# Changing a minibinder against a bacterial DUF1801 domain-containing protein

Target, a bacterial DUF1801 domain-containing protein: METAAAFIDEKIRSLDDWRGVTLARMRQLIHEAEPEIVEEVKWRGTPVFSRGGIVCTGETYKSVIKLTLAKGAALPDPASLFNSSLEGNVRRAIDLHEGEKIDEAAVALNLAKKPKSR

Starting minibinder: VRRFRRFSKARQARIIRRLRELAGGDDDALRDIYQDVLDHSPELAAALGLEDMPFIEFLEVARQ

The predicted pose of the binder on its target:
Amino acid sequence: METAAAFIDEKIRSLDDWRGVTLARMRQLIHEAEPEIVEEVKWRGTPVFSRGGIVCTGETYKSVIKLTLAKGAALPDPASLFNSSLEGNVRRAIDLHEGEKIDEAAVALNLAKKPKSR
Amino acid sequence: VRRFRRFSKARQARIIRRLRELAGGDDDALRDIYQDVLDHSPELAAALGLEDMPFIEFLEVARQ
């Protein structure tokens, strides 16, 4: 791997369906919410987005793109976007499916918030 | 009734730790196993709750 950014570019290109478009759009929203975000690749190809620690990850499954916010349990989530990892103590995830209407403004707000304890 | 049986949390943890043993403690190999269960073993994936468990959570359980 030359760079994490180049790896993630190729991963998105290789996802020759709605998942590639979705992951690319989520990646864009992440950078807009935190312009100093650092891209990493972990666990044999998982995009990881970090700012002094993991902020979120973008995972690709057969029929889901999962955006996991590392401290999502401490976020208020007023649009009720979190729909996975709901029983976890610290993480929350947004599972995105083909054909879903995505509330991108709400996603961007959850990505921009600073998590707090409690 | 049709419902999928979700294993107890203790049984989930035991199975996940065994999967890490099968991976030889290699996190990349474990990621491959995790994905393979999700892709090809839907009953096991549901029993372990993997659809609600990003890999970083799975790995944390596997390491316990």
């Amino acid at each position: 791997m030359e760079t994490a950014a180049a790896f993630i570019d190729e991963k998105i290109r290789s996802l020759d369906d709605w998942r590639g478009v979705t992951l690319a759009r989520m990646r864009q929203l992440i950078h807009e919410a935190e312009p100093e975000i650092v891209e990493e690749v972990k666990w044999r190809g998982t995009p990881v987005f970090s700012r002094g620690g993991i902020v979120c990850t973008g995972e690709t499954y057969k029929s889901v793109i999962k955006l996991t916010l590392a401290k999502g349990a401490a976020l208020p989530d007023p649009a009720s976007l979190f729909n996975s990892s709901l029983e976890g103590n610290v993480r929350r995830a947004i599972d995105l499916h083909e054909g879903e209407k995505i509330d991108e403004a709400a996603v961007a707000l959850n990505l921009a918030k600073k998590p707090k304890s409690r | 009734v049709r419902r999928f049986r979700r294993f107890s949390k203790a049984r989930q943890a035991r199975i996940i730790r065994r999967l890490r043993e099968l991976a030889g403690g290699d996190d990349d190999a474990l990621r491959d196993i995790y994905q393979d269960v999700l892709d090809h073993s839907p009953e096991l994936a549901a029993a372990l709750g993997l659809e609600d468990m990003p890999f970083i959570e799975f790995l944390e359980v596997a390491r316990q």

Every structure and binding outcome here is a computational prediction, and none comes from an experiment.

## 1. Y34L+F55L+I56K

The starting design is the first template. Its Tyr34, in helix 2, hydrogen-bonds to and rests against target Tyr61. In helix 4, Phe55 and Ile56 lie against target Trp43, and Phe55 also makes a backbone hydrogen bond to target Glu59.

The candidate is predicted to bind far more weakly and cannot be placed reliably on the target. Losing two aromatic rings and putting a charge beside Trp43 could each contribute.

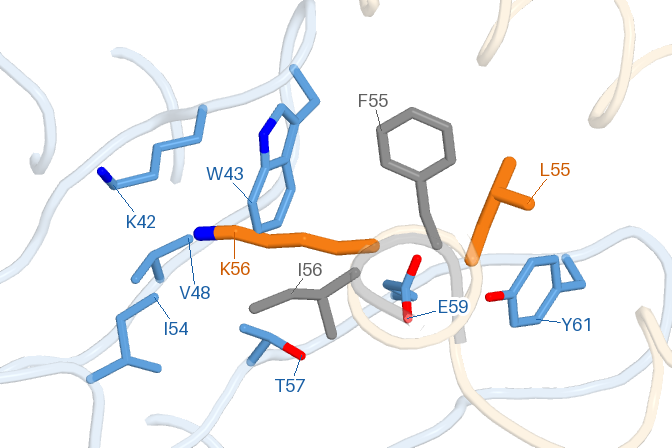
I56K and F55L overlaid on the template's pose near target Trp43, Glu59 and Tyr61, with old side chains gray, new ones orange and target residues blue. These views use one predicted model apiece and draw its polar contacts as dashes; a bond that most other predictions lack is treated as absent in the text.

## 2. R31Y+P54S+I56A

Binder Arg31, in helix 2, and Ile56 both touch target Trp43. Pro54, in the loop before helix 4, sits against target Lys66 and Thr68.

These changes are expected to hurt, and the binding geometry becomes uncertain. Serine and alanine offer less nonpolar surface than the residues they replace, which may loosen the fit.

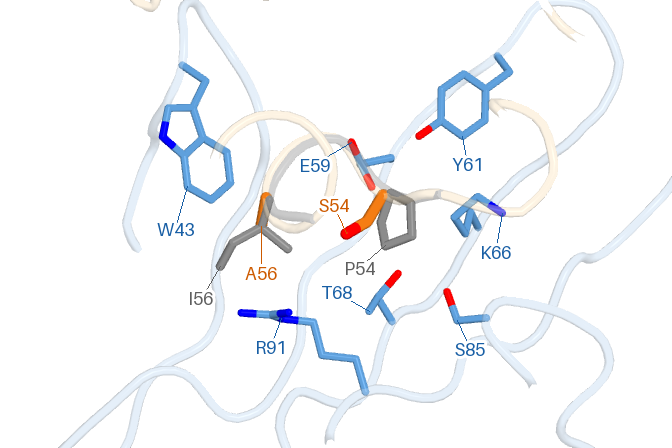
P54S and I56A on the template's pose, with target Trp43, Lys66 and Thr68.

## 3. F55D+E57Q+L59E

All three changes fall in binder helix 4, where Phe55 and Leu59 contact target Trp43 and Glu57 leans on target Arg91.

The candidate comes out far behind in the prediction, with no dependable binding mode. Covering a tryptophan ring with carboxylates means stripping water from them, a likely cost, and Asp55 might also repel target Glu59.

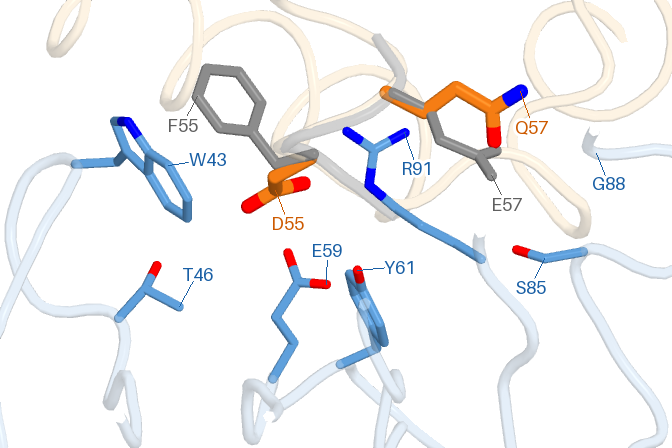
F55D and E57Q on the template's pose, with target Trp43, Glu59 and Arg91.

## 4. D32E+E57R+E60R

Binder Asp32, in helix 2, forms a salt bridge with target Arg44. Glu57 touches target Arg91, and Glu60, also in helix 4, pairs with that arginine's charge.

The set is predicted to impair binding severely, and no trustworthy complex emerges. D32E preserves its charge, so the likelier trouble is the two new arginines facing the positive Arg91.

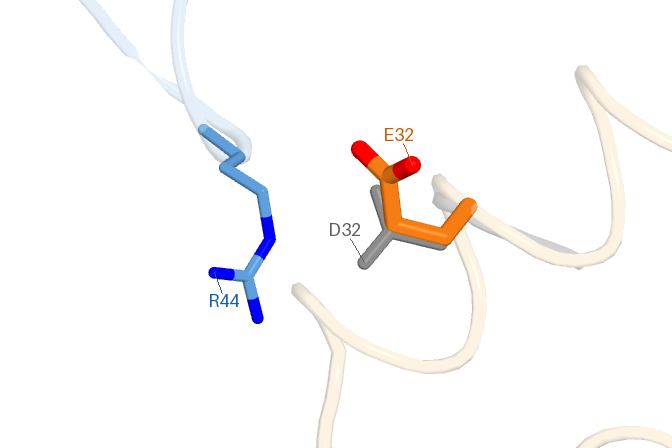
D32E on the template's pose beside target Arg44.

## 5. D28F+E57I+L59Q

Binder Asp28, early in helix 2, lies against target Arg44 and shares hydrogen bonds with it through backbone atoms. Glu57 contacts target Arg91, and Leu59 contacts target Trp43.

Predicted binding is much weaker, and the placement is unresolved. The chemistry looks inverted, with nonpolar groups beside the arginines and a polar amide beside the tryptophan.

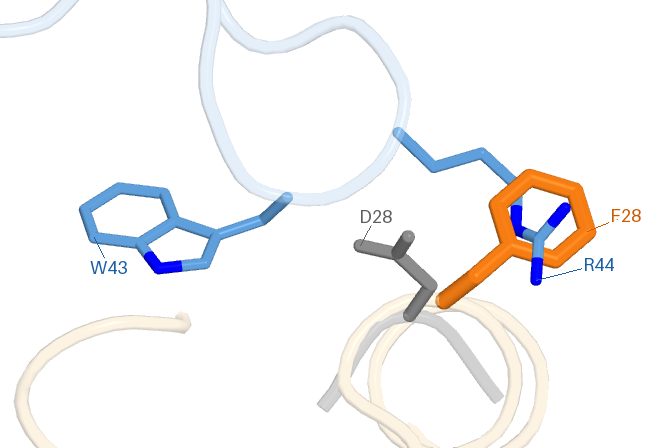
D28F on the template's pose, with target Trp43 and Arg44.

## 6. D52E+L59R+E60P

Binder Asp52, in the loop, hydrogen-bonds to target Ser84 and Ser85, partly through the backbone. Leu59 touches target Trp43, and Glu60 bridges to target Arg91.

This combination is expected to hurt greatly, leaving no credible model of the complex. Proline cannot form the salt bridge and may kink helix 4, while the longer Glu52 may disturb the serine contacts.

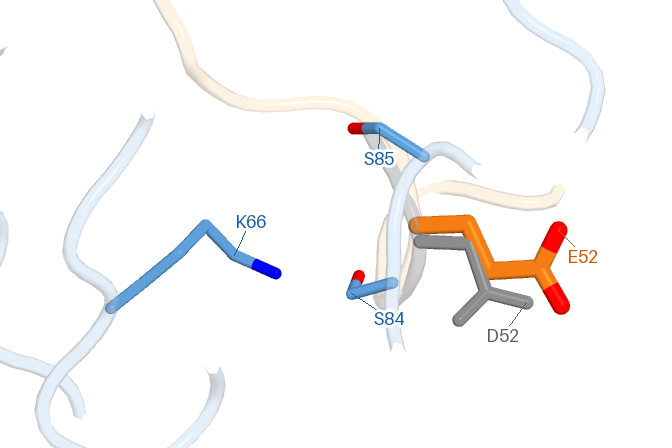
D52E on the template's pose, with target Lys66, Ser84 and Ser85.

## 7. R31I+I56V+E57A

Binder Arg31 and Ile56 meet target Trp43 from different helices, while Glu57 rests on target Arg91.

The candidate comes out behind in the prediction, and its position is uncertain. All three side chains shorten, so they may no longer reach their partners.

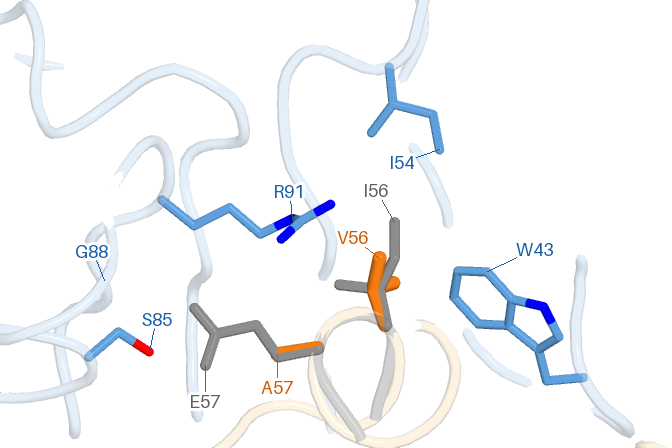
I56V and E57A on the template's pose, with target Trp43 and Arg91.

## 8. Y34R+H40K

Binder Tyr34 provides both packing and a hydrogen bond to target Tyr61. His40, further along helix 2, has no lasting contact with the target.

The candidate is predicted to bind more tightly and becomes the template. Arg34 keeps both interactions, plausibly because its flat guanidinium group can lie against a ring and donate hydrogen bonds. Lys40 makes no regular contact, though an indirect effect is possible. Binder Glu51 now also touches Tyr61, while binder Asp52 comes near the similarly charged target Asp95.

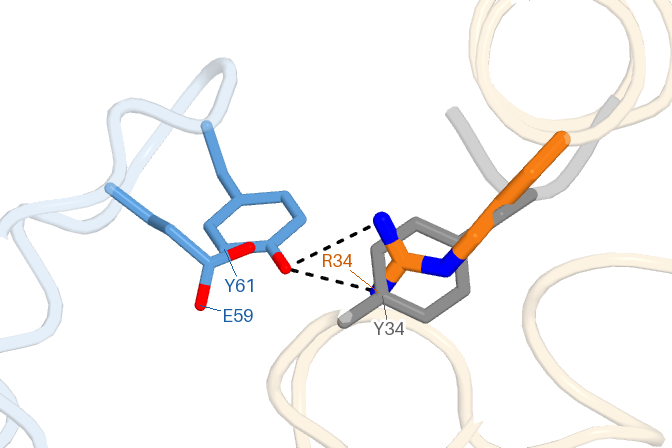
Y34R with target Glu59 and Tyr61.

## 9. D28I+L50P+I56N

In the new template, binder Asp28 contacts target Trp43 and Arg44, and Ile56 contacts target Trp43 and Arg91. The binder's loop residue Leu50 just grazes target Tyr61.

The changes are predicted to impair binding sharply, and the model finds no reliable fit. Possible causes are the lost acid near Arg44, a polar group on Trp43 and a loop constrained by proline.

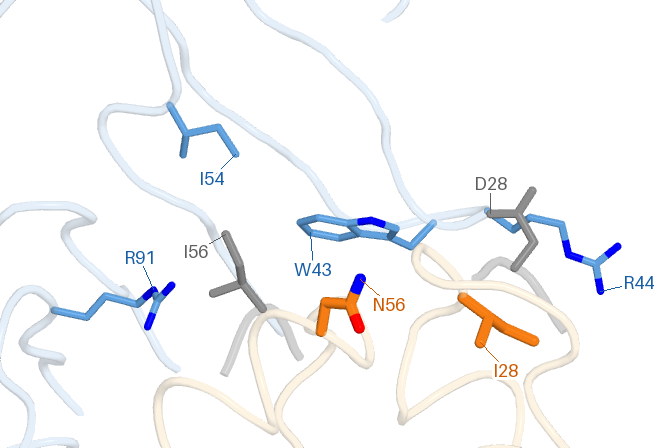
D28I and I56N on the template's pose, with target Trp43, Arg44 and Arg91.

## 10. D28S+R31M+E60M

Binder Asp28 sits against target Trp43 and Arg44. Arg31 touches Trp43 but lies near another positive charge, target Lys11, and Glu60 pairs with target Arg91.

The prediction puts this candidate far behind, with its orientation undetermined. Removing acids from beside both target arginines probably outweighs any relief of repulsion at Lys11.

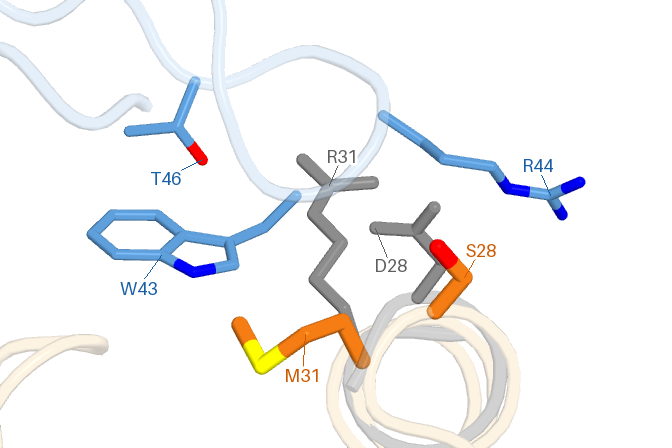
R31M and D28S on the template's pose, with target Trp43 and Arg44.

## 11. R31H+P54A+I56P

Binder Arg31 lies on target Trp43, close to target Lys11. Pro54 contacts target Lys66 and Thr68, and Ile56 contacts target Trp43 and Arg91.

Together the changes are predicted to improve binding, so all three enter the template. His31 fits against Trp43 and target Arg44 without the charge clash, Ala54 retains Thr68, and Pro56 retains Trp43. Binder Asp52 regains a backbone hydrogen bond with target Ser85 and leaves target Asp95, while binder Glu51 loses target Tyr61.

Reduced repulsion may contribute, as may proline's suitability for the first turn of a helix. No single change can be credited.

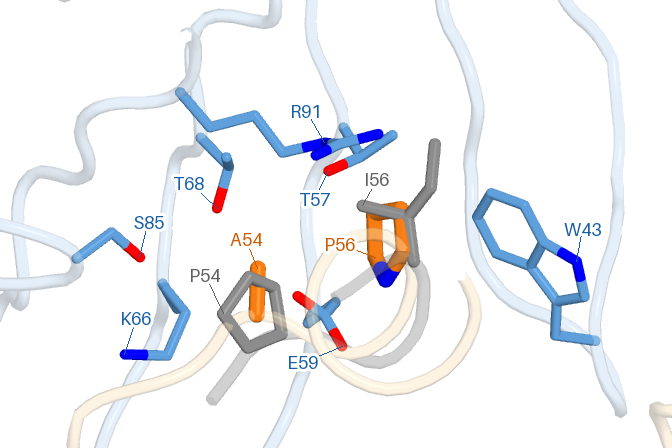
P54A and I56P with target Trp43, Lys66, Thr68 and Arg91.

## 12. F4Y+Q35M

Binder Phe4, near the N-terminus, makes no persistent target contact. Gln35, in helix 2, rests against target Tyr61.

The candidate is predicted to bind much more weakly and has no well-defined placement. The contacts do not explain this, since methionine should suit an aromatic neighbor. The added hydroxyl at position 4 might disturb the binder's own fold.

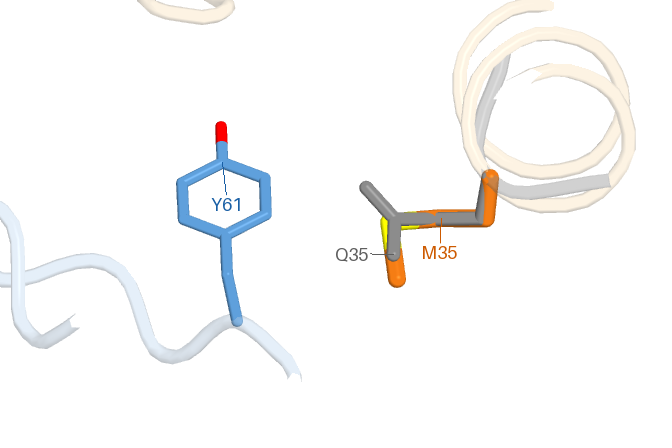
Q35M on the template's pose beside target Tyr61.

## 13. D32E+A54G+L59M

Binder Asp32 forms its salt bridge with target Arg44, Ala54 touches target Thr68, and Leu59 now only brushes target Trp43.

Predicted binding is about the same, and the template stays. Met59 settles against Trp43, and binder Pro56 reaches target Arg91. However, Glu32 loses the salt bridge, Gly54 makes only faint contacts, and binder Asp28 and His31 each lose an interaction with Arg44. The gains and losses appear to cancel.

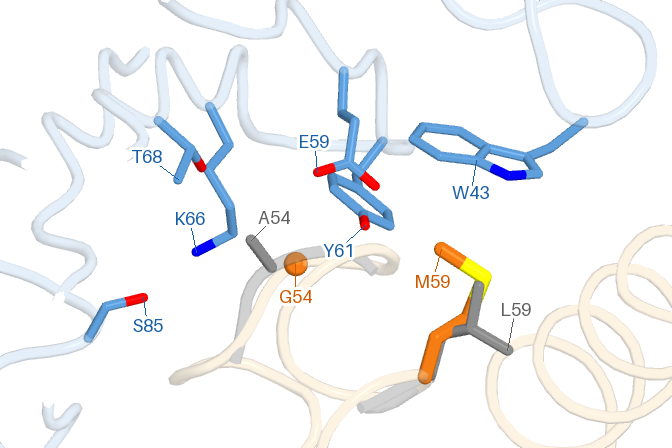
A54G and L59M with target Trp43, Lys66 and Thr68.

## 14. L38F+D39E

Late in helix 2, binder Leu38 lies against target Tyr61, and Asp39 makes marginal contact with target Lys62.

The pair is expected to hurt substantially, and the modelled arrangement is unreliable. Both side chains grow, and the rigid phenylalanine ring may crowd Tyr61.

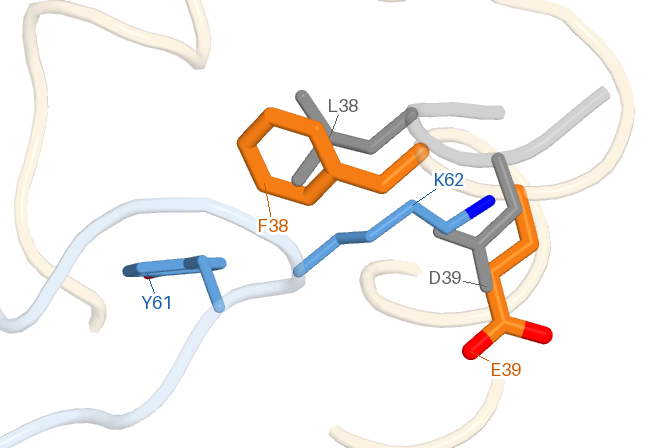
L38F and D39E with target Tyr61 and Lys62.

## 15. R2K+R20W+D27E

Binder Arg2, near the N-terminus, and Arg20, in helix 1, have no consistent target partners. Asp27, at the start of helix 2, scarcely reaches target Trp43.

The candidate comes out ahead in the prediction and is the next template. Glu27 hydrogen-bonds to Trp43, probably because its extra methylene brings the carboxylate within reach of the indole NH. Lys2 and Trp20 remain off the interface, although they could contribute through the fold or overall charge.

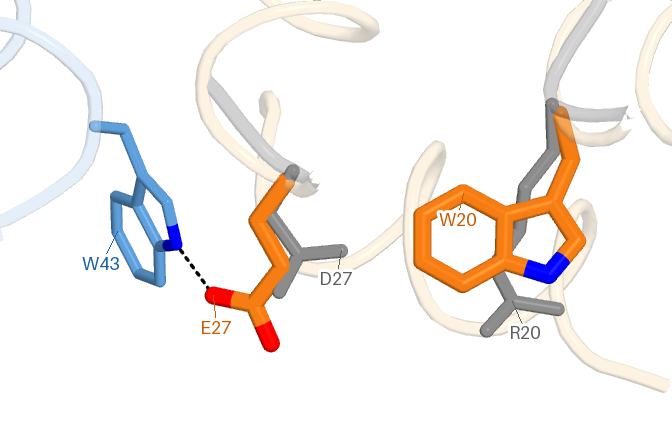
D27E and R20W, shown with target Trp43.

## 16. A29L+L38F+E57A

Binder Ala29, in helix 2, lightly touches target Arg44. Leu38 contacts target Tyr61, and Glu57 now hydrogen-bonds to target Ser85.

Much weaker binding is predicted, with no convincing geometry. Alanine cannot keep the side-chain hydrogen bond. L38F also appears in a second large loss, which supports the idea of crowding without proving it.

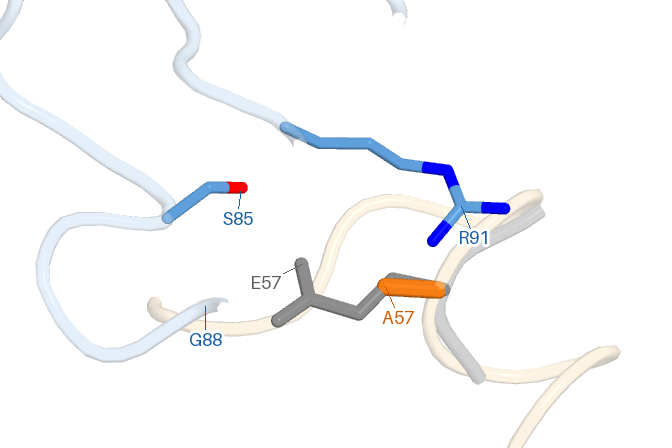
E57A on the template's pose, with target Ser85, Gly88 and Arg91.

## 17. K9L+P56I+E60W

Binder Lys9, in helix 1, forms a salt bridge with target Glu87, as binder Glu60 does with target Arg91. Pro56 lies against target Trp43.

These changes are predicted to impair binding heavily. Ile56 still meets Trp43, but Leu9 and Trp60 hardly contact their former partners, and binder Glu51 loses a backbone hydrogen bond to target Ser84. Losing both salt bridges is the most plausible cause.

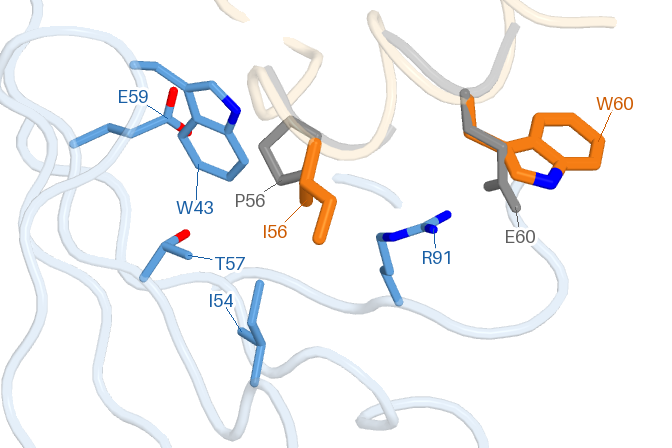
P56I and E60W with target Trp43 and Arg91.

## 18. K9R+L59I

Binder Lys9 pairs with target Glu87, while Leu59 sits at the edge of target Trp43.

The candidate falls far behind in the prediction. Yet Arg9 keeps the salt bridge, Ile59 lies against Trp43, and binder Pro56 gains contact with target Arg91. The contacts do not account for the loss, a reminder that conservative changes and added contacts guarantee nothing.

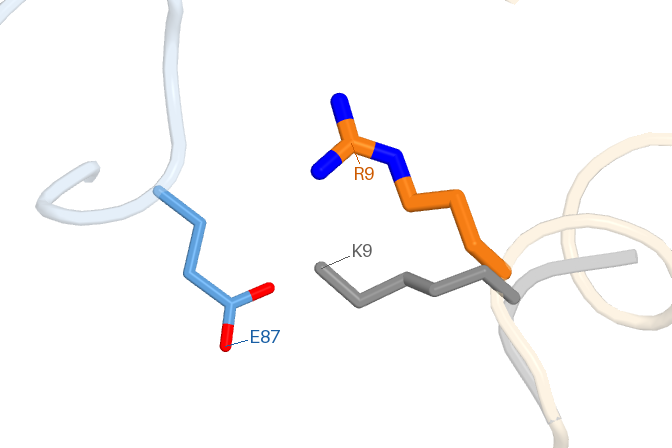
K9R beside target Glu87.

## 19. D26S+Q35M+D39N

Binder Asp26, in the loop before helix 2, has no stable target contact. Gln35 now only skims target Tyr61, and Asp39 skims target Lys62.

The set is expected to help and is carried forward. Met35 packs against Tyr61, where a flexible, nonpolar side chain should fit well. Ser26 stays off the interface, and Asn39 remains marginal, though removing two negative charges could matter. Q35M also features in candidate 12, so that loss probably reflects F4Y or the different template.

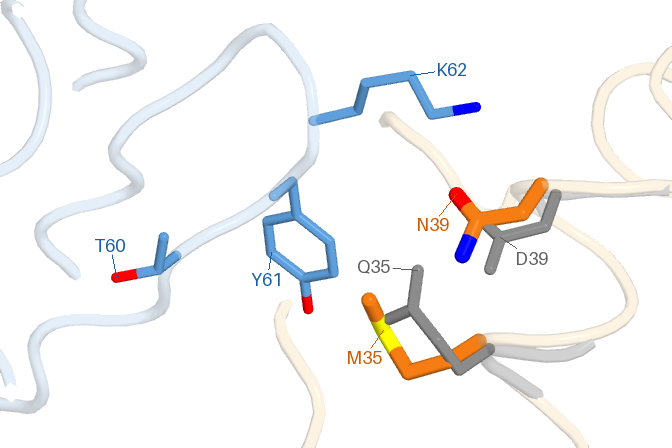
Q35M and D39N with target Thr60, Tyr61 and Lys62.

## The resulting design

Candidate 19 is the best overall and combines the changes from candidates 8, 11, 15 and 19. It is predicted to bind far more tightly than the starting design, with a confidently modelled interface.

Final sequence: VKRFRRFSKARQARIIRRLWELAGGSEDALHDIRMDVLNKSPELAAALGLEDMAFPEFLEVARQ

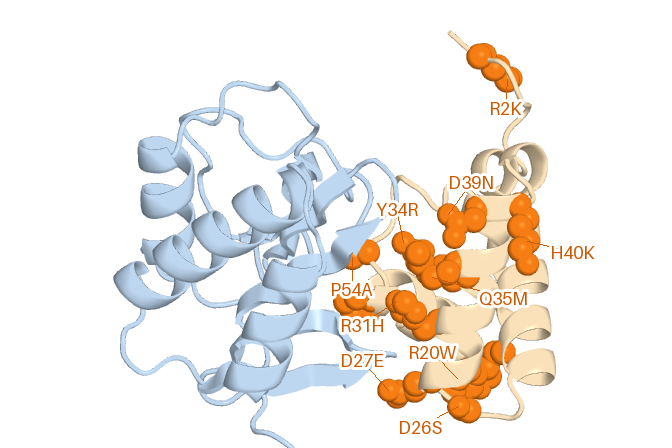
The whole final complex, with the target pale blue, the binder pale orange and side chains that differ from the start as orange spheres.

## What this target wants from a binder

The predictions favor close packing around two target aromatics. Trp43 is surrounded by the rings of binder His31, Phe55 and Pro56, with Glu27 long enough to add a hydrogen bond. Tyr61 takes the nonpolar Met35 and Leu38, plus Arg34, which both packs and hydrogen-bonds.

They also favor complementary charges nearby: binder Asp28 and Asp32 at target Arg44, Glu60 at target Arg91, and Lys9 at target Glu87. The binder's loop adds backbone hydrogen bonds, from Glu51 to target Lys66 and Ser84 and from Asp52 to target Ser85. Small Ala54 fits against target Thr68, and Glu57 supplies a polar partner for Ser85.

Because every candidate combines changes, the warnings are patterns and not single-residue rules. The predictions argue against charged or polar replacements at binder positions 55, 56 and 59, against removing or reversing the acids at 28, 57 and 60, and against phenylalanine at 38. They favor keeping the salt bridges intact while refining the fit around target Trp43 and Tyr61.